The target is the molybdopterin synthase catalytic subunit from Pseudomonadota.

Target sequence: MQGATIHSWLNISIFEHDFDLGVEEHNLRTQDIDNNGALVAFQGMVRVFDQAIALKSLFIEHMPLVTEKEIGKIAILARKNWNISQCRIIHRVGMLAKNEKIMLIIVTAKHRSEAFNAAQFIMDYLKTAAPFWKREFFEDGSSIWVEPKTSDTIAAARW

Starting minibinder sequence: SVREEARRLLKEASELLDKGDPSKNEAAYKQFKKGIKTASKALAENPDDDELIEEVKKYGRKMPGRINENAKKQKAQ

Modelled complex:
Amino acid sequence: MQGATIHSWLNISIFEHDFDLGVEEHNLRTQDIDNNGALVAFQGMVRVFDQAIALKSLFIEHMPLVTEKEIGKIAILARKNWNISQCRIIHRVGMLAKNEKIMLIIVTAKHRSEAFNAAQFIMDYLKTAAPFWKREFFEDGSSIWVEPKTSDTIAAARW
Amino acid sequence: SVREEARRLLKEASELLDKGDPSKNEAAYKQFKKGIKTASKALAENPDDDELIEEVKKYGRKMPGRINENAKKQKAQ
């Protein structure tokens, strides 16, 4: 979001192109070595199972500026709750094939408890609070818009 | 204004979906996309317009279920 406040500890990107977990991990881990005792990374991929009809692709759209701002709010709250050191969030948009990377959350903190809690919190809230719209396209030519899941709402509500 | 144009586009897209005609789903989605693009322009000039942000999120949350519901009506007969 062009009008969002920039924080030295937080980097959020939304784009169509692929990304490299190794590069992102290295960059984040080396930025603040005096405060990094733990790093947690979560990477989501387009699933290839759990469907009656074979998935061909996943289409993802966001609202420029709004989505980034909402993700930022989630990350700021995570820092308030667990005093995390650095946070990198990537989410892809556009058409993604099966098994392609969708998104990445990397959190660093002094201790593992804070890093795990913050990463889980961000992941749970990102699925429900950030405006993304997803459409699944199947091999038989059909498609469906992905609706909010009750399990995602319950997971976010525990925080 | 750009802000009011965005609100009108989003509202009209939502109303089109509420009519329940599955043949209008794609047109409504295209109008919703135009509405969010127009809203992004307004927010670039006034990033703290929380009312517009919440309105966009409200319409956006409704869209997937409405499109799917309309499509099911076409197949249910």
């Amino acid at each position: 979001m062009q009008g969002a406040t920039i924080h030295s500890w937080l980097n959020i990107s939304i784009f169509e192109h692929d990304f490299d977990l190794g590069v992102e991990e290295h960059n984040l881990r080396t930025q603040d070595i005096d405060n990094n005792g733990a790093l947690v990374a979560f990477q989501g991929m387009v699933r290839v199972f759990d469907q009656a009809i074979a998935l061909k692709s996943l289409f993802i759209e966001h609202m420029p500026l709004v989505t980034e701002k909402e993700i930022g709010k989630i990350a700021i709250l995570a820092r308030k709750n667990w005093n995390i050191s650095q946070c990198r969030i990537i989410h892809r948009v556009g058409m993604l094939a099966k098994n392609e990377k969708i998104m990445l959350i990397i959190v660093t903190a002094k201790h593992r408890s804070e890093a795990f809690n913050a990463a889980q919190f961000i992941m749970d809230y990102l699925k429900t609070a950030a405006p993304f719209w997803k459409r699944e396209f199947f091999e038989d030519g059909s498609s469906i818009w992905v609706e909010p899941k009750t399990s995602d709402t319950i997971a976010a509500a525990r925080w | 204004s750009v802000r009011e144009e965005a609100r009108r586009l989003l509202k009209e897209a939502s109303e089109l979906l509420d009519k329940g005609d599955p043949s209008k789903n794609e047109a409504a989605y295209k109008q919703f996309k135009k509405g969010i693009k127009t809203a992004s322009k307004a927010l670039a000039e006034n990033p703290d317009d929380d009312e517009l942000i919440e309105e966009v999120k409200k319409y956006g949350r409704k869209m997937p279920g409405r499109i799917n519901e309309n499509a099911k009506k076409q197949k249910a007969q």

All structures and changes in binding described here were predicted by a computer model, not measured.

## Design 1: position 67

The first edit changed isoleucine 67 to threonine in the binder's third helix, where Ile67 had rested against target Trp145. The predicted effect was strongly negative, so the starting sequence remained the parent sequence.

Thr67 only grazed target Pro148, the binder shifted, and its Met63 lost contact with target Trp133 and Trp145. A small polar side chain probably could not replace the hydrophobic cover on the Trp145 ring.

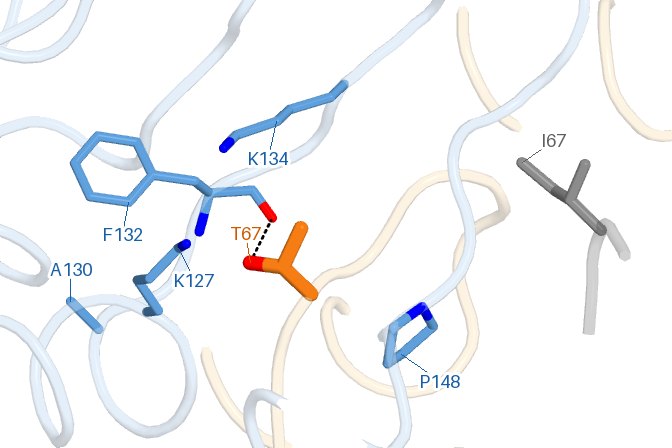
Isoleucine 67 to threonine near target Phe132 and Pro148, with the old binder overlaid on the new pose, the old side chain gray, the new one orange and target residues blue. Each close-up shows one of several predicted models, with close polar atoms joined by dashes; a bond that most other predictions lack is treated as absent in the text.

## Design 2: positions 60 and 68

Two helix 3 edits came together: glycine 60 to leucine and asparagine 68 to glutamate. Gly60 had made a backbone hydrogen bond to target Trp133. Asn68 had touched target Ile144 and Trp145 and hydrogen-bonded to the Trp145 backbone and Glu147. The pair was predicted to be harmful and was dropped.

Leu60 lay against Trp133, which binder Phe32 no longer reached. Glu68 lost the bond to Glu147, perhaps through charge repulsion, though neither edit was tested alone.

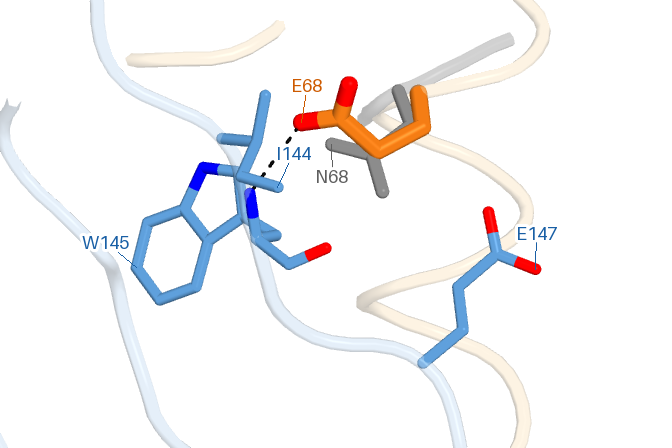
Asparagine 68 to glutamate with target Ile144, Trp145 and Glu147.

## Design 3: position 48

In the loop between binder helices 2 and 3, aspartate 48 to glutamate lengthened a residue that had formed a salt bridge with target Lys69. This was predicted to be harmless, and the parent sequence stood.

Glu48 found no lasting partner, suggesting that the bridge had contributed little.

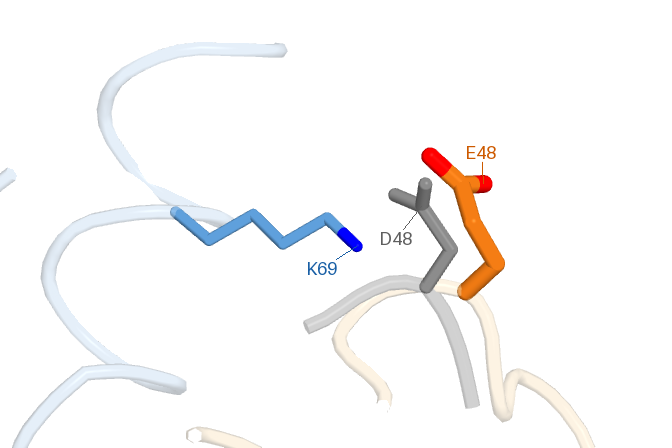
Aspartate 48 to glutamate with target Lys69.

## Design 4: positions 32 and 56

This design changed phenylalanine 32 to arginine in helix 2 and valine 56 to phenylalanine in helix 3. The old residues had touched target Trp133 and Met63, respectively. With a strongly negative predicted effect, both edits were discarded.

Arg32 formed a salt bridge with target Glu61, and Phe56 still met Met63. However, the binder moved, and its Ile67 lost target Trp145. Either the missing ring at 32 or the added bulk at 56 could have unsettled the fit.

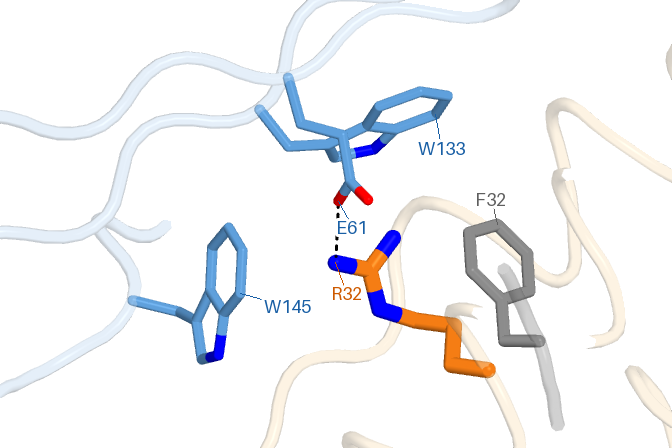
Phenylalanine 32 to arginine with target Glu61, Trp133 and Trp145.

## Design 5: positions 29 and 67

Next came tyrosine 29 to leucine in helix 2 and isoleucine 67 to leucine. Both old residues had leaned on target Trp145, and Tyr29 had also hydrogen-bonded to target Glu61. The predicted effect was neutral, and neither edit was kept.

Both leucines reached Trp145, while binder Lys33 picked up a salt bridge to Glu61. Unlike threonine, leucine at 67 apparently preserved the hydrophobic cover.

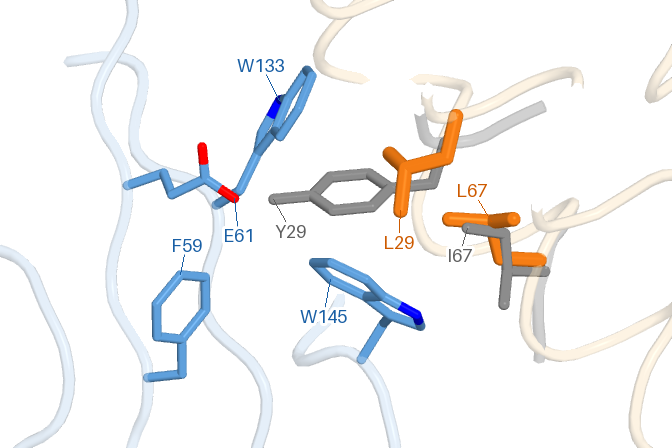
Tyrosine 29 to leucine and isoleucine 67 to leucine with target Glu61, Trp133 and Trp145.

## Design 6: position 44

At the end of helix 2, alanine 44 to isoleucine enlarged a residue that had only brushed target Leu65. The edit was predicted to be harmless but was not adopted.

Ile44 settled against Leu65, while binder Tyr29 lost its hydrogen bond to target Glu61. Extra contact at this edge seemed to add little.

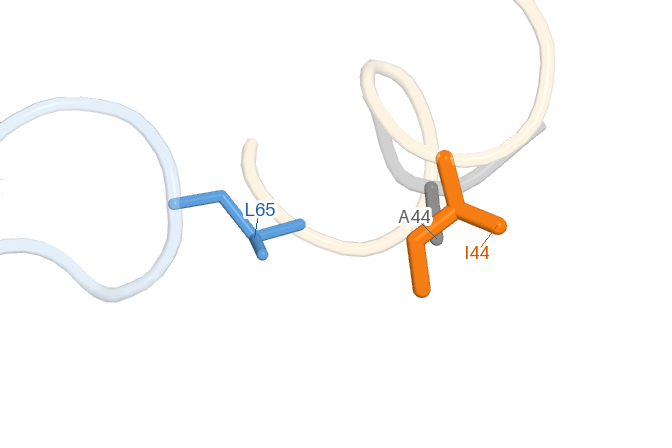
Alanine 44 to isoleucine with target Leu65.

## Design 7: position 60

A single edit, glycine 60 to isoleucine, gave a side chain to the residue whose backbone had bonded to target Trp133. The predicted effect was positive, and this design became the parent sequence.

Ile60 pressed against Trp133, which also gained contact with binder Ile36 and a hydrogen bond from binder Tyr29. Binder Lys33 formed a salt bridge with target Glu61. Isoleucine probably filled space beside the ring, and it may have steadied the helix better than flexible glycine. Leucine had made a similar contact in design 2, which cast more suspicion on Glu68 there.

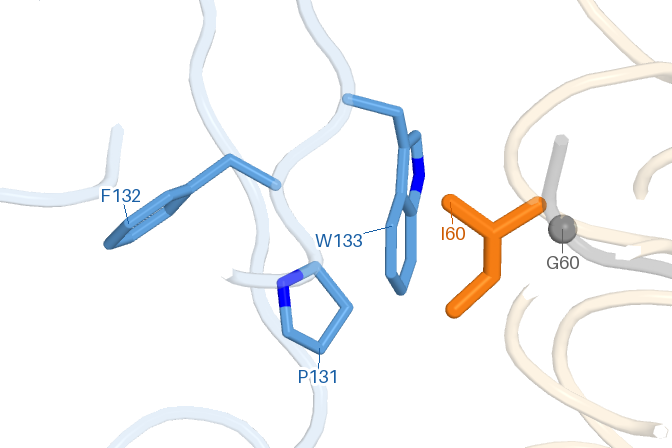
Glycine 60 to isoleucine with target Pro131, Phe132 and Trp133.

## Design 8: positions 40 and 64

The edits were serine 40 to alanine in helix 2 and proline 64 to phenylalanine in helix 3. Ser40 had skimmed the target's Met63–Leu65 loop, and binder Pro64 had touched target Trp145 and Glu147. Predicted to be harmful, the pair was set aside.

Ala40 remained marginal. Phe64 reached target Trp133 and Trp145, but binder Met63 lost both, so the new ring may have crowded out its neighbor.

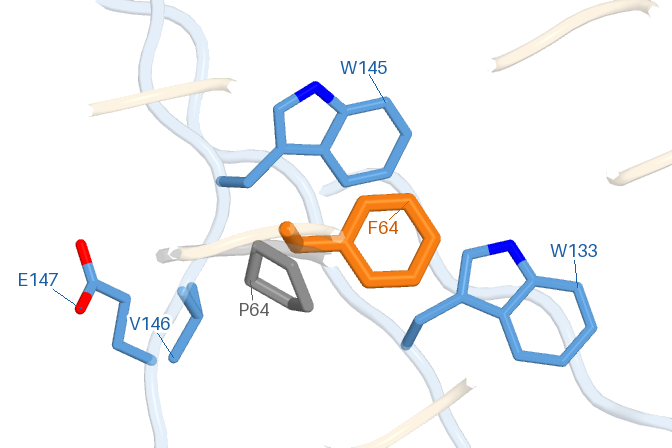
Proline 64 to phenylalanine with target Trp133, Trp145, Val146 and Glu147.

## Design 9: positions 40 and 50

Serine 40 to aspartate was paired with aspartate 50 to glycine at the start of helix 3. Ser40 had made only slight contact with the target loop, as had Asp50 with target Lys69 and Lys73. The predicted effect was neutral, leaving the parent sequence unchanged.

Asp40 touched target Met63 and Leu65 and hydrogen-bonded to the Leu65 backbone, while Gly50 had no stable partner. Small gains and losses may have canceled.

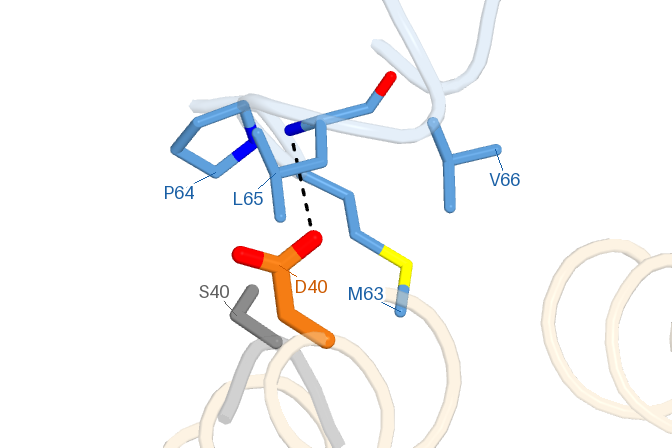
Serine 40 to aspartate with target Met63, Pro64, Leu65 and Val66.

## Design 10: position 40

Serine 40 to valine placed a hydrophobic group where serine had grazed the same target loop. It was predicted to be harmless and was not retained.

Val40 met target Met63, a chemically suitable partner, but this was apparently too little to matter alone.

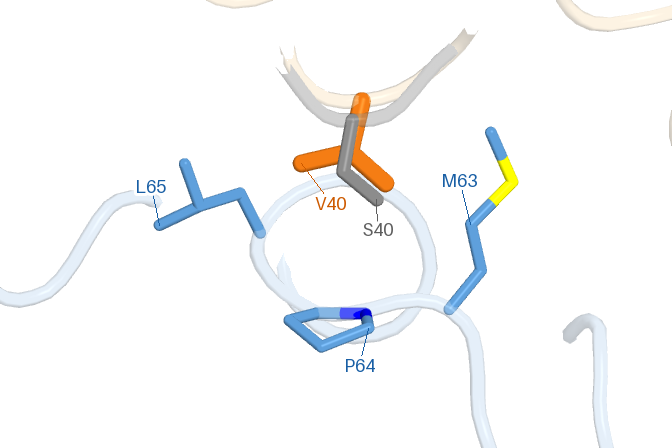
Serine 40 to valine with target Met63, Pro64 and Leu65.

## Design 11: positions 13 and 40

Serine 40 to valine was tried again beside the target loop, now with alanine 13 to serine in helix 1, where Ala13 had no steady target contact. The combination was predicted to be helpful and became the parent sequence.

Val40 again met target Met63, while binder Ile53 gained contact with target Glu70 and binder Ile60 with target Pro131. Since valine alone had been neutral, Ser13 seemed to matter, but it stayed off the interface and the contacts did not explain how.

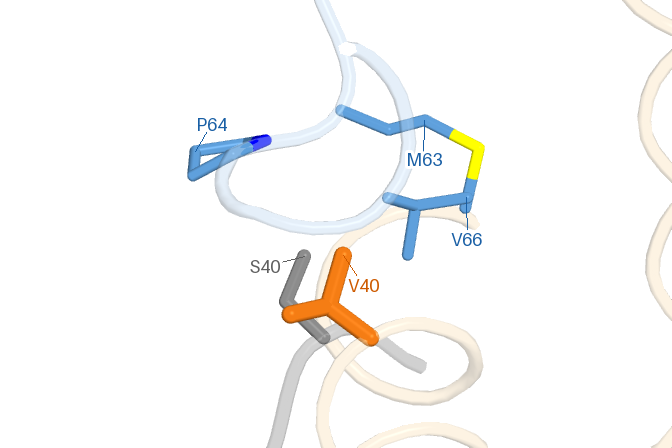
Serine 40 to valine with target Met63, Pro64 and Val66.

## Design 12: positions 43 and 67

Leucine 43 to phenylalanine in helix 2 accompanied isoleucine 67 to serine. Leu43 had rested on target Val66, and Ile67 on target Trp145. These edits were predicted to be very harmful and were dropped.

Phe43 kept Val66 and added target Met63, but Ser67 touched target Glu147 instead of Trp145. The resemblance to design 1 pointed to the small polar residue at 67, though Phe43 may have contributed.

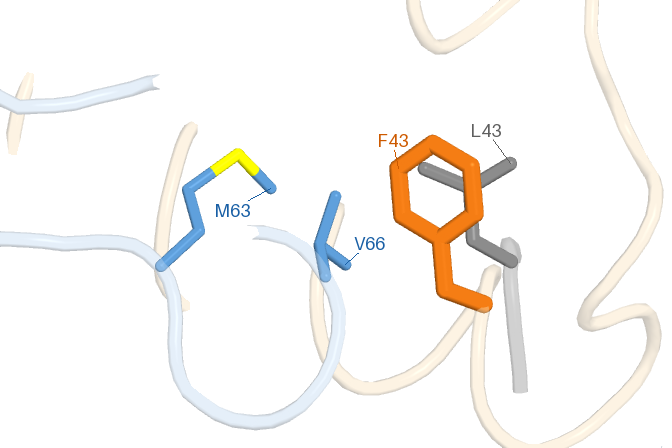
Leucine 43 to phenylalanine with target Met63 and Val66.

## Design 13: positions 53 and 59

Helix 3 received isoleucine 53 to leucine and tyrosine 59 to histidine. Ile53 had lain against target Val66 and Glu70, whereas Tyr59 had no consistent target contact. The predicted effect was positive, and both edits entered the parent sequence.

Leu53 kept only Glu70, and His59 stayed clear of the target. Binder Asp50 lost a salt bridge to target Lys73, but binder Glu54 no longer sat close to the like charge of Glu70. Reduced repulsion may have helped, although neither edit could be credited alone.

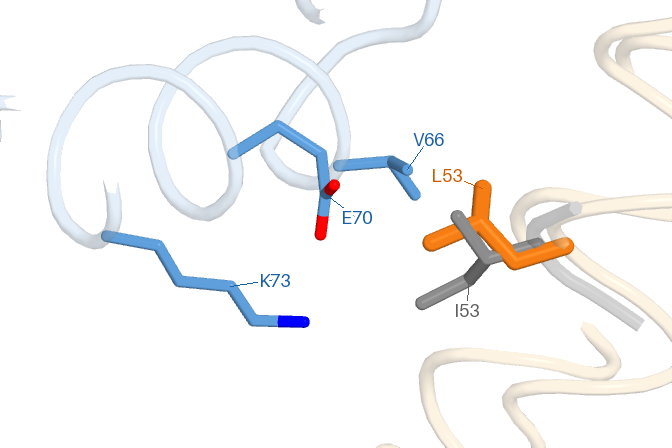
Isoleucine 53 to leucine with target Val66, Glu70 and Lys73.

## Design 14: positions 29 and 33

In helix 2, the edits were tyrosine 29 to tryptophan and lysine 33 to asparagine. Tyr29 had touched target Trp133 and Trp145 and hydrogen-bonded to Trp133 and Glu61, while Lys33 had formed a salt bridge with Glu61. The predicted effect was negative, so the parent sequence stayed.

Trp29 touched both rings without the hydrogen bonds, and Asn33 hardly reached the target. Leaving Glu61 without either partner was a plausible cost.

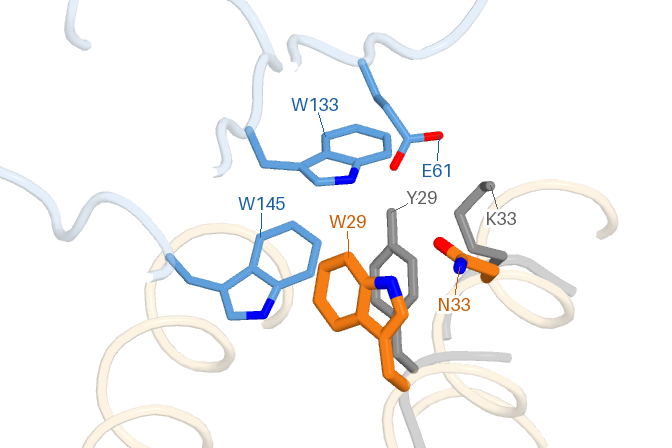
Tyrosine 29 to tryptophan and lysine 33 to asparagine with target Glu61, Trp133 and Trp145.

## Design 15: positions 61 and 63

This design changed arginine 61 to asparagine and methionine 63 to tyrosine in binder helix 3. Arg61 had leaned on target Pro148, and binder Met63 had spanned target Trp133 and Trp145. The pair was predicted to be very harmful and was rejected.

The binder shifted, with Asn61 only skimming Trp133 and Tyr63 making no lasting contact. Flexible methionine may have fitted the tryptophans as a rigid ring could not, though losing Arg61 could also have mattered.

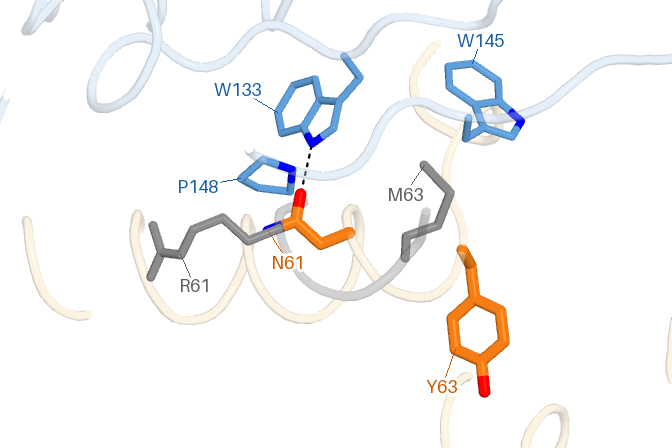
Arginine 61 to asparagine and methionine 63 to tyrosine with target Trp133, Trp145 and Pro148.

## Design 16: positions 57 and 64

Lysine 57 to histidine and proline 64 to tyrosine both altered helix 3. Lys57 had formed a salt bridge with target Glu70 and a hydrogen bond to the target Ala129 backbone. Binder Pro64 had lain along target Trp145, Val146 and Glu147. The predicted effect was strongly negative, and neither edit survived.

His57 kept the hydrogen bond but not the salt bridge. Tyr64 added contacts with target Phe132, Trp133 and Pro148, yet binder Arg61 lost Pro148. The missing charge, the bulky ring or both probably outweighed the additions.

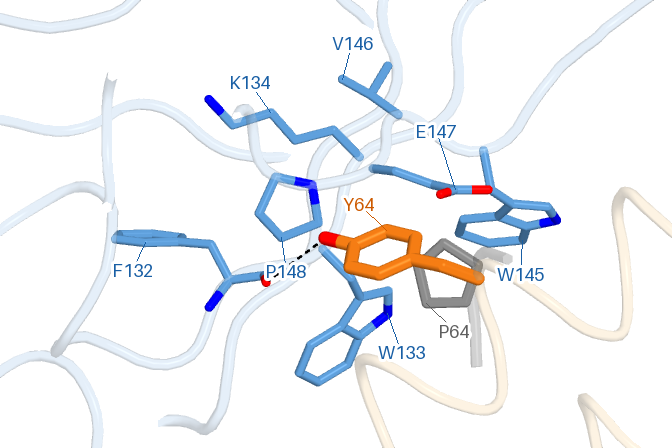
Proline 64 to tyrosine with target Phe132, Trp133, Trp145, Glu147 and Pro148.

## Design 17: positions 36 and 65

Isoleucine 36 to threonine in helix 2 joined glycine 65 to alanine in helix 3. Ile36 had touched target Trp133, and Gly65 had brushed target Glu147. The edits were predicted to be harmless but were not carried forward.

Thr36 kept the Trp133 contact, perhaps through its similar branched shape, and Ala65 reached Glu147.

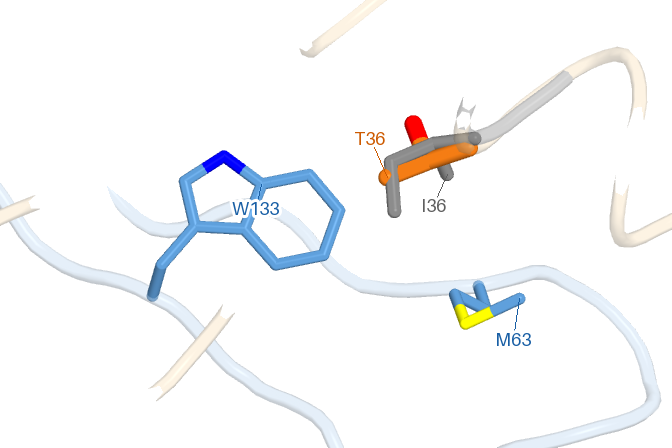
Isoleucine 36 to threonine with target Met63 and Trp133.

## Design 18: positions 29 and 68

Tyrosine 29 to tryptophan returned with asparagine 68 to tyrosine. Both old residues had touched target Trp145, with Tyr29 hydrogen-bonding to target Glu61 and Trp133, and Asn68 to Glu147 and the Trp145 backbone. The predicted effect was strongly negative, and the design was discarded.

The model could not place this binder reliably, so no new contacts could be assigned. Trp29 had allowed a defined pose in design 14, which tentatively implicated Tyr68.

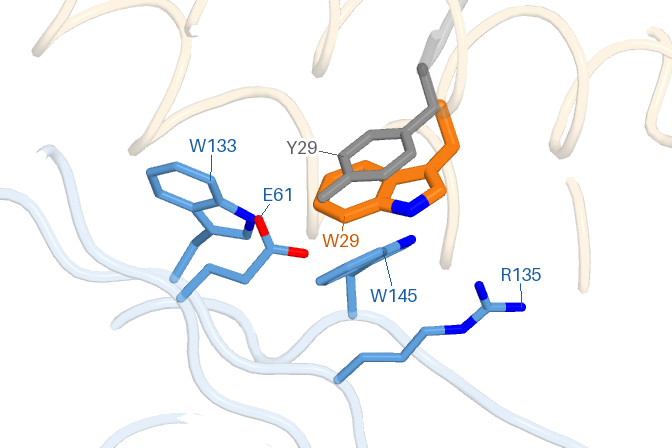
Tyrosine 29 to tryptophan with target Glu61, Trp133, Arg135 and Trp145.

## Design 19: positions 39 and 65

Alanine 39 to serine in helix 2 was combined with glycine 65 to valine. The old residues had only grazed target Met63 and Glu147, respectively. The predicted effect was neutral, and the parent sequence held.

Ser39 stayed marginal, and Val65 met Glu147 while binder Pro64 lost target Val146. Both positions appeared tolerant.

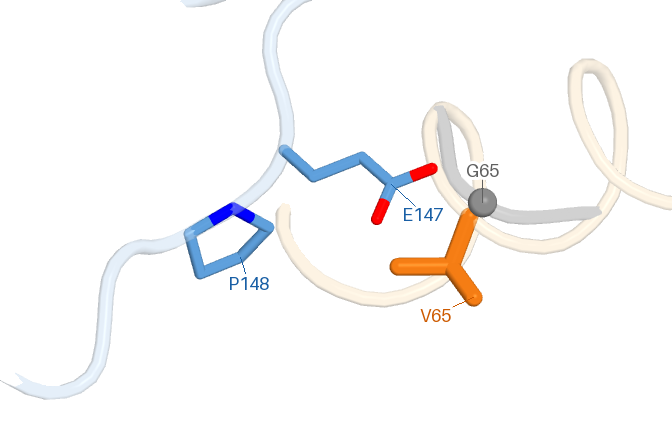
Glycine 65 to valine with target Glu147 and Pro148.

## What the predictions favored

Design 13 was the best overall, with a confidently modeled interface and a strongly positive predicted effect relative to the start. It carried Ser13, Val40, Leu53, His59 and Ile60.

Final sequence: SVREEARRLLKESSELLDKGDPSKNEAAYKQFKKGIKTAVKALAENPDDDELLEEVKKHIRKMPGRINENAKKQKAQ

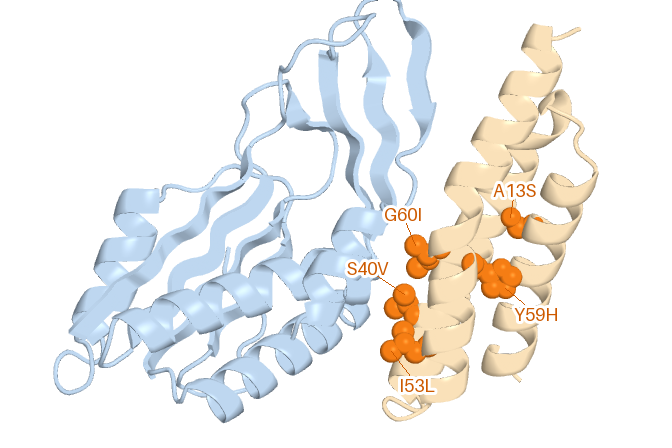
The final complex, with the target pale blue, the binder pale orange and side chains that differ from the start as orange spheres.

The predictions favored close hydrophobic cover of target Trp133 and Trp145. Binder Phe32, Ile36 and Ile60 served the first, Pro64 and Ile67 the second, and Tyr29 and Met63 both. Position 60 preferred isoleucine to glycine, and 67 accepted isoleucine or leucine. Binder Val40, Val56 and Ile60 also gathered around target Met63.

Around this core, the model favored matched polar partners: binder Tyr29 and Lys33 for target Glu61, Lys57 for target Glu70, and Asn68 for target Glu147 and the Trp145 backbone. Extra contact at binder positions 44 and 65 brought no predicted gain.

The clearest thing to avoid was a small polar residue at binder position 67. On the weaker evidence of paired edits, the predictions also disfavored arginine at 32, tryptophan at 29, glutamate at 68, and aromatic rings at 56, 63, 64 or 68.